Fitting an antibody to a DUF4440 domain

The site on this DUF4440 domain-containing protein, from the Bacteroidota/Chlorobiota group, mixed aliphatic and aromatic side chains with acids, glutamines and a lysine. The chemical problem for an antibody Fv was to cover the greasy surface without stranding polar groups that give up their water on binding.

Target: MIEEQLKKQFQQIENNFNIAVISNKVDEIKKCITSDWVLVDSQGGIIPQEGFFKVLEQGSLTHSTMTKEILRVKVYGDIALVTGRGQNTGTWQGQPLEADEWITDVYKKENDQWLCVLTHLTPVKK

Starting design: VH: QVQLKQSGAELMKPGASVKISCKATGYTFTSLEMEWVKQRPGHGLEWIGEIFPANGKTNYNEKFKGKATLTADTSSNTAYMQLSSLTSEDSAVYYCARPIPLKYRYYIWNFFAFWGQGTSVTVSS VL: DIQLTQSPASLSASVGETVTITCRASGNNYAKVAWYQQKQGKSPQLLVYNDDDLVDGVPSRFSGSGSGTQYSLKINSLQPEDFGNYYCQHSDYDTTTFGGGTKLELK

This is the structural model for those sequences.
């Protein structure tokens, strides 16, 4: 029961994060993350948020659709580990891309708001 | 086939300005940055800056702010670099270059896989 | 700003020898390193990118290694066509810096 309430809570948080990402607007994304948020990608390793923002602002990277089904939520004080499977579509350097990924987002609670500090992506092998 | 064709050699007077062109073929000009590099004889490579042609955004090496101005014309698939207030220190070969295109999203690094033939600028003193 | 120190500045070697060229960055900044070869009168050519990825068509006797602030280009069993200038490049999300270069000469 507490697990299902946490899944519902973090599903709303993840949906809002996904909406911010598909907006391709840096200011909207910043509302969902900490100032030290990084993306960990299987090809590029650690991607600092400034690099992620650069490719969005240039238009090299766009997102069109993004979903995530939460499968596991664990809370340790003010830290939450949120794991699920997600799909997204968009463009990279003018070419269409799609992704299907295992995703762990690590959240920190700051001023009663959960902000993402780390997104770790693992491609689903097909 | 990707090709970057630069304008020809320039012999210039001190204090003048010069504009070098780099015409791109074989790829979508607006999809990738265009990089500019300086090489003086006996000196290594110096990154000048980059332009993203889709929106004209530029990023300059601090050493070249005020010296170099990067522009792009998407109707002709041509990037330009203007050098102002020329001195003997500006005598060099100037290259345009394009990054390696990788299909991996979130790839934020630029490595210069394709180079123009270079444009020699000589500033007489 | 990242400073990139490439060494040695000059290196003499014989055909068949193995040589190593190094680059040290003053900081990491989540950057990646590339290596270029430049023959006299020619444009630079990318050999290695993303620290250790070999460009298609570059001979396997070239290899890159390193992480953090310390990077190397190794050339096994030098061939006559390998003599020339070599440059490392440090790329982060914002800036690009080249090393000072290494002139590889036939002994």
């Amino acid at each position: 029961m507490i697990e299902e309430q946490l899944k519902k809570q973090f599903q709303q948080i993840e949906n809002n994060f996904n909406i911010a990402v598909i907006s391709n607007k840096v200011d909207e994304i910043k509302k969902c993350i900490t100032s030290d948020w990084v993306l960990v990608d299987s090809q590029g390793g650690i991607i600092p948020q400034e690099g992620f923002f650069k490719v969005l602002e240039q238009g090299s990277l766009t997102h069109s659709t993004m979903t995530k089904e939460i499968l596991r939520v664990k809370v340790y004080g003010d830290i939450a580990l949120v794991t699920g499977r997600g799909q997204n579509t968009g463009t990279w350097q003018g070419q269409p891309l799609e992704a299907d990924e295992w995703i762990t987002d690590v959240y920190k609670k700051e001023n009663d708001q959960w902000l993402c500090v780390l997104t770790h992506l693992t491609p689903v092998k097909k | 086939q990707v090709q970057l064709k630069q304008s020809g050699a320039e012999l210039m007077k001190p204090g003048a300005s010069v504009k070098i062109s780099c015409k791109a073929t074989g790829y979508t000009f607006t999809s990738l940055e265009m990089e500019w590099v300086k090489q003086r004889p006996g000196h290594g490579l110096e990154w000048i800056g980059e332009i993203f042609p889709a929106n004209g955004k530029t990023n300059y090496n601090e050493k070249f702010k005020g010296k170099a101005t990067l522009t792009a014309d998407t109707s002709s698939n041509t990037a330009y670099m203007q050098l102002s207030s020329l001195t003997s220190e500006d005598s060099a070969v100037y290259y345009c270059a394009r990054p390696i295109p990788l299909k991996y999203r979130y790839y934020i690094w630029n490595f210069f896989a394709f180079w123009g033939q270079g444009t020699s600028v000589t500033v007489s003193s | 700003d990242i400073q990139l120190t490439q060494s040695p500045a000059s290196l003499s070697a014989s055909v068949g020898e193995t040589v190593t060229i190094t680059c040290r960055a003053s900081g990491n900044n989540y950057a990646k390193v590339a290596w270029y070869q430049q023959k006299q009168g020619k444009s630079p050519q990318l050999l290695v990118y993303n620290d250790d990825d070999l460009v298609d068509g570059v001979p396997s006797r070239f290899s890159g290694s390193g992480s953090g602030t310390q990077y190397s280009l190794k050339i096994n069993s030098l061939q006559p066509e390998d003599f020339g200038n070599y440059y490392c490049q440090h790329s982060d999300y914002d800036t690009t810096t080249f090393g000072g270069g290494t002139k590889l000469e036939l002994k």

Residues are numbered sequentially along each chain, without an antibody numbering scheme. All structures and binding changes were computed, and none was checked by experiment. Each step altered the incumbent, the best design up to then, and was judged against it.

With heavy L32Q + heavy Y104F + light Y93D in place, predicted binding was weaker than for the starting design. Heavy Gln32 hydrogen-bonded to target Gln93, and heavy Phe104 to target Trp92 through its backbone. But light Tyr93 had lain against target Pro48, Glu50 and Gly51, with a backbone bond to Lys54. Aspartate lost the latter two partners and brought negative charge near Glu50, a plausible cost.

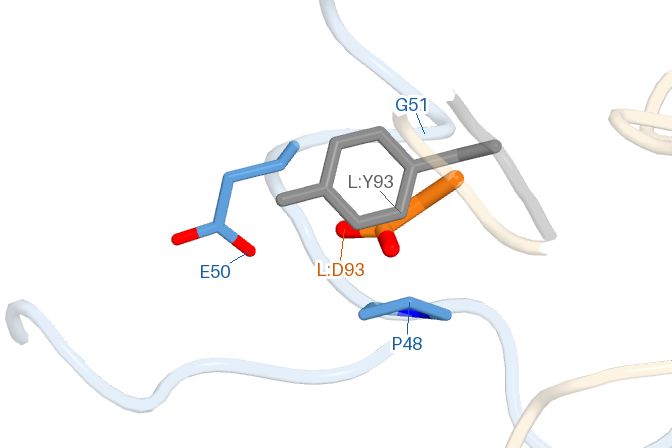
Light Y93D is shown beside target Pro48, Glu50 and Gly51, with the old side chain gray, the new one orange and target residues blue. In every panel, a dashed line is a polar contact in that particular model; the text counts only contacts that most of the models share.

What heavy F52E + heavy N110W + light Y30L produced was much weaker predicted binding. Heavy Phe52 had rested on target Gln58, and light Tyr30 on target Ile46 and Pro48. The variant could not be placed reliably, so blaming the loss of these rings remained a guess.

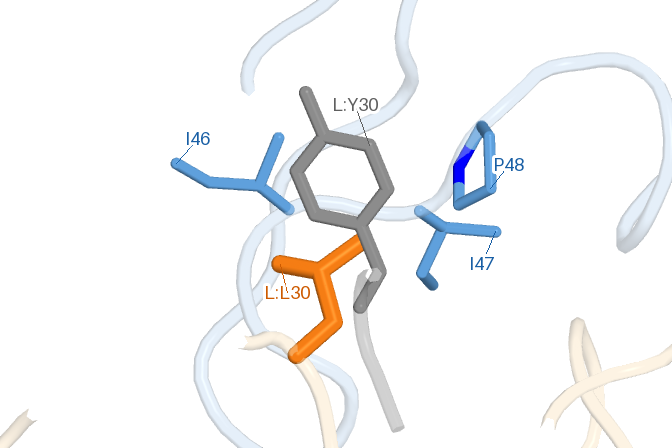
Light Y30L is shown with target Ile46, Ile47 and Pro48.

When the binder underwent heavy Y107F + W109V + N110W, its complex was predicted to form far less readily. Heavy Trp109 had covered target Gly44 and Ile47, which the short valine failed to reach. Heavy Phe107 only grazed target Trp92, where tyrosine had packed, and the new heavy Trp110 added little.

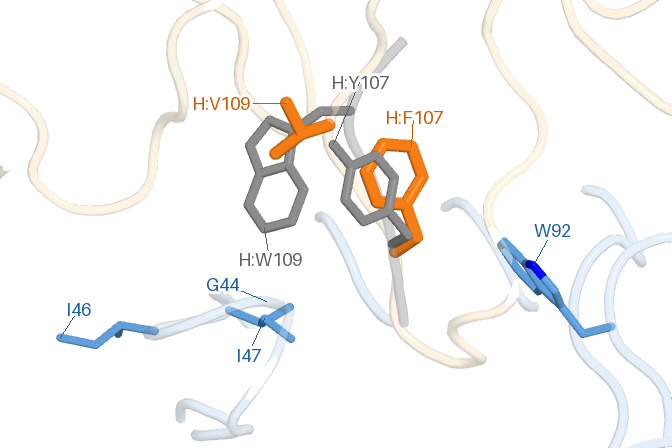
Heavy Y107F and W109V are shown with target Gly44, Ile46, Ile47 and Trp92.

Heavy L102I + heavy K103R + light D94N came out as a probable wash in the calculation, and the incumbent stayed. Heavy Ile102 kept the bond to target Trp92 and added one to Gln93, both through its backbone. The other positions had little or no contact, which may explain the tolerance.

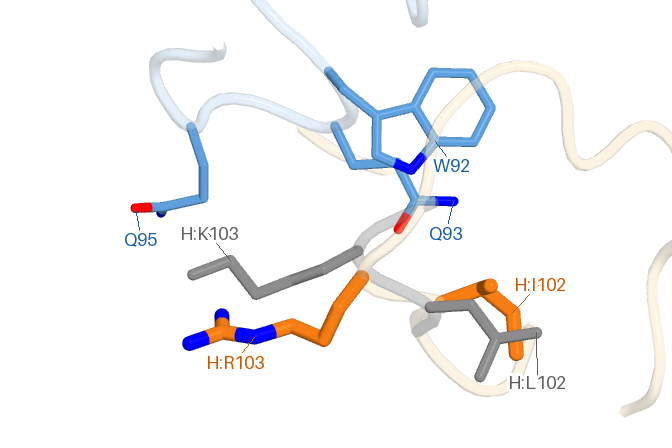
Heavy L102I and K103R are shown with target Trp92, Gln93 and Gln95.

It seemed from the prediction that the heavy R105K + heavy Y106M + light Y93K variant bound far less strongly. Heavy Tyr106 had nestled among target Leu39, Asp41, Phe52, Leu61 and Leu121, whereas methionine met only Gln43. Heavy Lys105 gave up arginine's contacts with target Leu61, Leu97 and Asn88. A salt bridge from light Lys93 to target Glu50 apparently could not repay the lost packing.

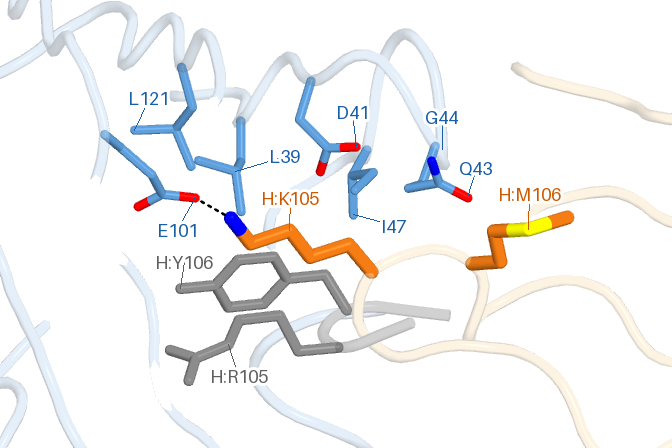
Heavy R105K and Y106M are shown with target Leu39, Asp41, Gln43 and their neighbors.

With heavy F52T + heavy Y106N + light Y30F in place, modelled binding was far weaker. Heavy Asn106 hydrogen-bonded to target Asp41 and touched Ile47 but left the leucines, suggesting that a small amide was a poor substitute for a ring. The binder shifted, heavy Thr52 moved from target Gln58 to Gln93, and light Phe30 lost target Pro48.

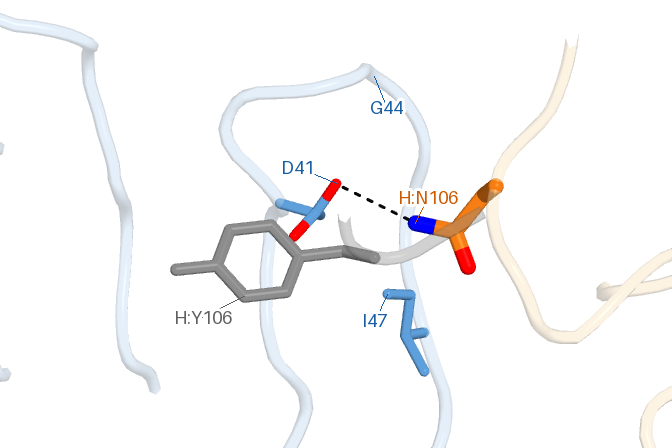
Heavy Y106N is shown with target Asp41, Gly44 and Ile47, the old binder laid onto the new pose.

Heavy E33Q + R105W + W109S produced much weaker predicted binding. Heavy Trp105 reached target Leu39, Phe52, Val55, Leu61 and Trp92, but the binder moved and heavy Tyr106 lost target Phe52 and Leu61. The two rings may have competed for one patch. Heavy Ser109, meanwhile, kept none of tryptophan's contacts.

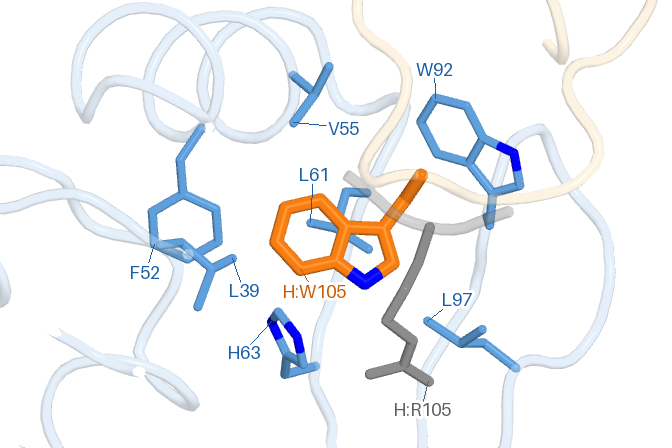
Heavy R105W is shown with target Leu39, Phe52, Val55, Leu61 and Trp92.

After heavy E50W + R105H + Y106F, the complex was expected to form more readily, and this variant became the incumbent. Heavy Phe106 sat among target Leu39, Ile47, Phe52, Leu61 and Trp92, greasy surroundings that plausibly suited a ring without a hydroxyl. Heavy His105 left the leucines that arginine had touched and hydrogen-bonded to target Asp41 and, through its backbone, Trp92. Heavy Trp50 traded a salt bridge with target Lys54 for packing against it, while heavy Glu33 took over the bridge and also bonded to target Gln58. The credit could not be divided among the substitutions.

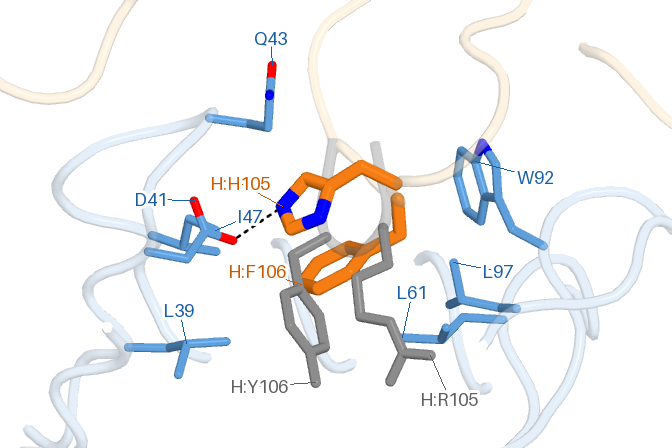
Heavy Y106F and R105H are shown with target Leu39, Asp41, Ile47, Leu61 and Trp92.

Heavy Y107W + heavy W109F + light Y93D amounted to a large predicted impairment. No trustworthy pose emerged, so the cause stayed uncertain. The step did shrink the ring over target Gly44 and Ile47 and again replaced light Tyr93 with an acid.

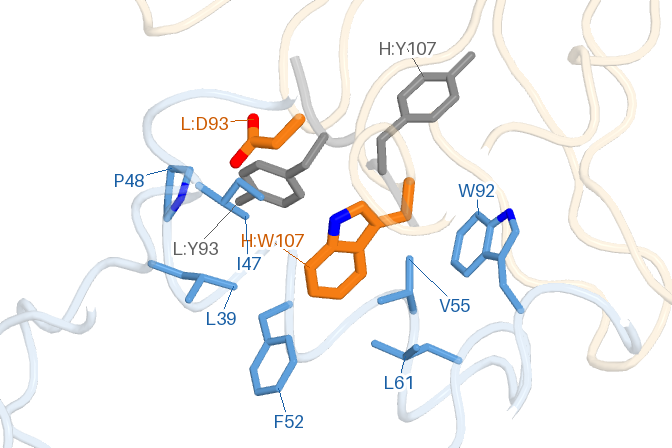
Heavy Y107W and light Y93D are shown with target Pro48, Val55, Trp92 and nearby residues.

The heavy E33H + F106Y + I108P variant appeared, by computation, to bind far less strongly. Its placement was too uncertain to read contacts from. It had removed the acid paired with target Lys54, restored the hydroxyl at heavy 106, and put proline where heavy Ile108 had spanned target Ile47, Pro48, Gly51 and Val55.

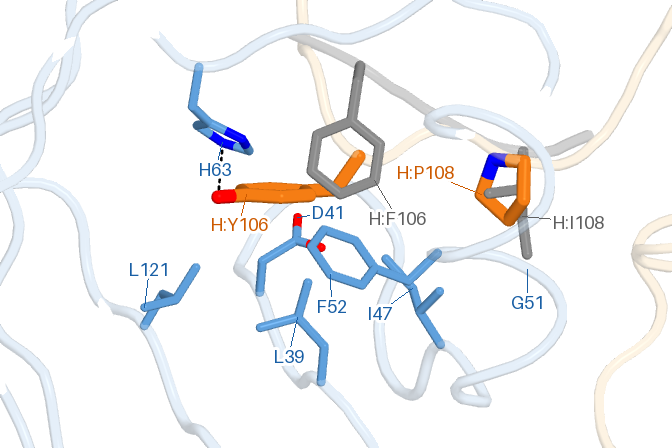
Heavy F106Y and I108P are shown with target Leu39, Ile47, Gly51 and Phe52.

With heavy F52Y + heavy F106D + light Y93V in place, predicted binding was much weaker. Heavy Tyr52 still met target Gln58, and light Val93 lay along target Pro48, Glu50, Gly51 and Lys54, though without the backbone bond. Heavy Asp106 lost all of phenylalanine's contacts, the likeliest cause, since burying a carboxylate among nonpolar groups is expensive.

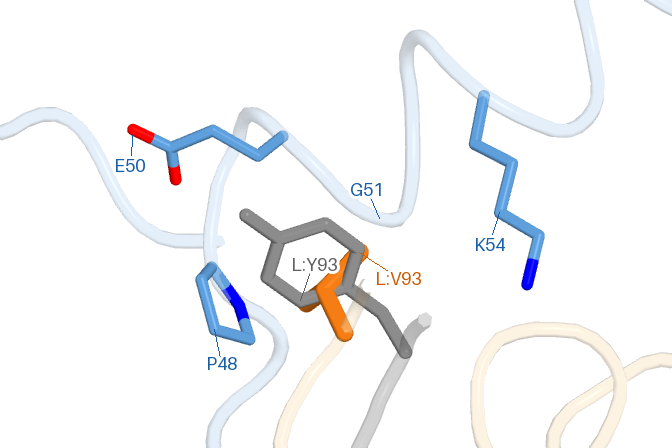
Light Y93V is shown with target Pro48, Glu50, Gly51 and Lys54.

What heavy S31N + I100V + H105P yielded was weaker modelled binding. The first two positions scarcely engaged the target. Heavy Pro105 touched target Trp92 and Leu97 but lost histidine's hydrogen bonds, as might be expected of a residue with neither a polar side chain nor a backbone NH.

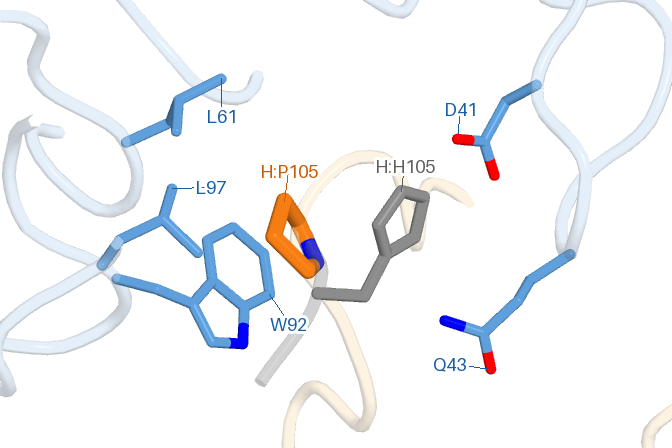
Heavy H105P is shown with target Asp41, Gln43, Leu61, Trp92 and Leu97.

When the binder underwent heavy P101I alone, the complex was predicted to form more readily, and the substitution was carried forward. Both proline and isoleucine merely brushed target Gln93, so direct contact did not explain the gain. Heavy Ser31 acquired a hydrogen bond to that glutamine, perhaps because removing proline let the loops settle differently.

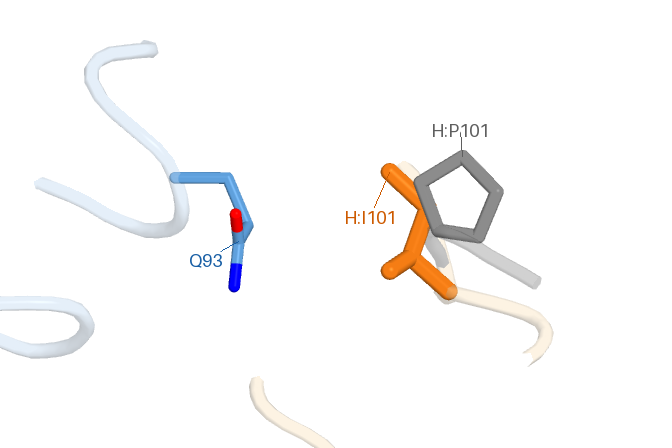
Heavy P101I is shown with target Gln93.

Heavy E33V + W50E + L102P registered as a probable impairment in the prediction. Heavy Glu50 regained its salt bridge to target Lys54, but heavy Val33 could keep neither glutamate's bridge to that lysine nor its bond to Gln58. Heavy Pro102 lost the backbone bond to target Trp92. Moving the acid back apparently did not cover these losses.

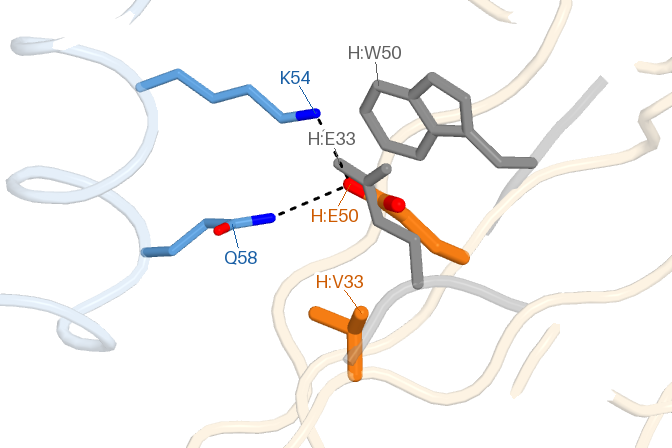
Heavy E33V and W50E are shown with target Lys54 and Gln58.

It seemed that the heavy F106Y + light Y30L + light Y93S variant bound far less strongly in the model. Heavy Tyr106 hydrogen-bonded to target Glu101 but lost Ile47, Leu61 and Trp92 as the binder shifted, so the hydroxyl may have favored a different seating. Light Leu30 kept its contacts, while light Ser93 retained only the backbone bond to target Lys54.

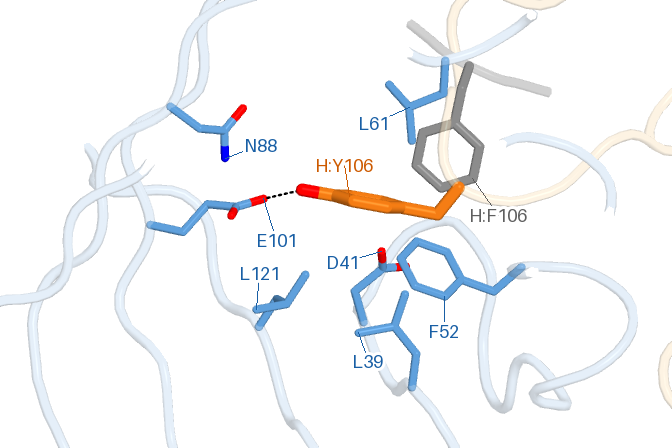
Heavy F106Y is shown with target Leu39, Phe52, Leu61 and Glu101, the old binder laid onto the new pose.

With heavy F52L + heavy I108Y + light Y30R in place, computed binding was far weaker. Heavy Leu52 still reached target Gln58, but light Arg30 lost target Ile46. Heavy Tyr108 gained target Ile47 and a backbone bond to Lys54 while leaving Val55. Its bulk may have contributed to a shift of the binder, in which heavy His105 lost its bond to target Trp92.

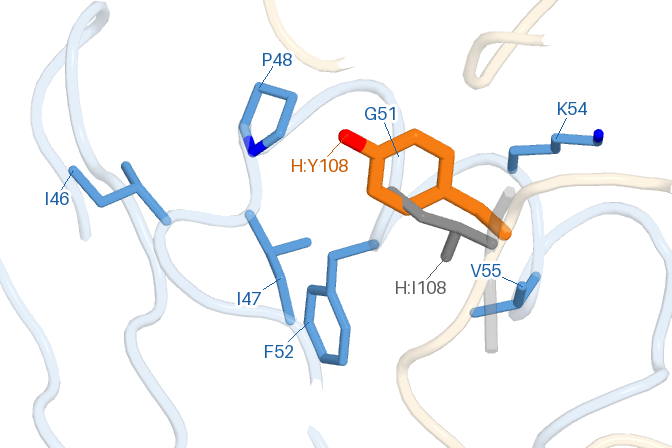
Heavy I108Y is shown with target Ile47, Pro48, Gly51, Lys54 and Val55.

Heavy L32P + L102P + Y107S produced tighter predicted binding and gave a new incumbent. Heavy positions 32 and 107 made only glancing contact before and after, while heavy Ile101 now leaned on target Trp92. This time heavy Pro102 kept the backbone bond to Trp92, so its earlier loss had depended on context. The prolines may have steadied the loops, but the contacts offered little explanation.

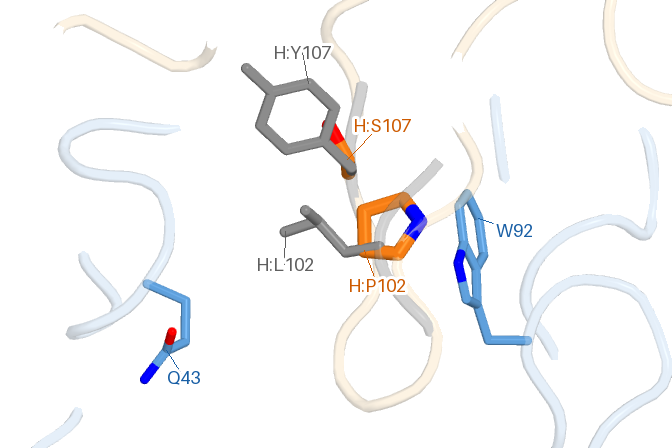
Heavy L102P and Y107S are shown with target Gln43 and Trp92.

That variant was the best overall, carrying heavy L32P + E50W + P101I + L102P + R105H + Y106F + Y107S and an unchanged light chain. It was predicted to bind far better than the starting design, with a confidently modelled interface.

Final design: VH: QVQLKQSGAELMKPGASVKISCKATGYTFTSPEMEWVKQRPGHGLEWIGWIFPANGKTNYNEKFKGKATLTADTSSNTAYMQLSSLTSEDSAVYYCARPIIPKYHFSIWNFFAFWGQGTSVTVSS VL: DIQLTQSPASLSASVGETVTITCRASGNNYAKVAWYQQKQGKSPQLLVYNDDDLVDGVPSRFSGSGSGTQYSLKINSLQPEDFGNYYCQHSDYDTTTFGGGTKLELK

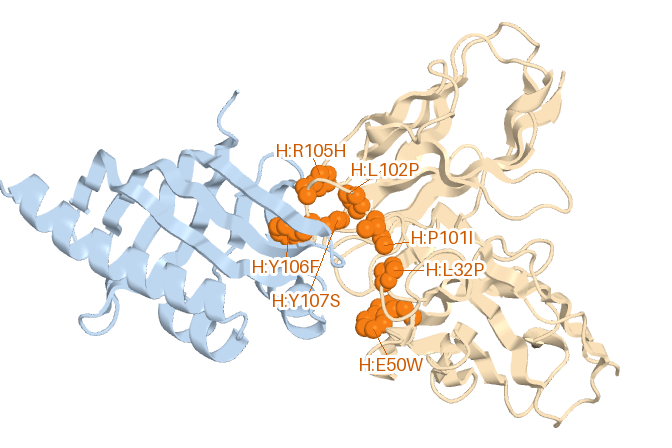
The final complex is shown with the target pale blue, the binder pale orange and the side chains that differ from the start as orange spheres.

The predictions favored an interface built around the third heavy-chain loop. They preferred phenylalanine at heavy 106 among target Leu39, Ile47, Phe52, Leu61 and Trp92, with aliphatic Ile108 and broad Trp109 covering the surface around target Ile47. Target Trp92 was best served by backbone bonds from heavy Pro102 and His105 and by packing from heavy Ile101, the only substitution whose benefit was isolated. Around these, the favored design set heavy Glu33 and Trp50 at target Lys54, heavy Phe52 at target Gln58 and heavy Ser31 at target Gln93, and kept the light-chain tyrosines at 30 and 93.

The predictions disfavored polar or non-aromatic residues at heavy 106, tryptophan or proline at heavy 105, smaller side chains at heavy 109, and an acid near target Glu50, although each was tested only alongside other substitutions. A new hydrogen bond or salt bridge generally did not rescue a design that had given up its nonpolar packing.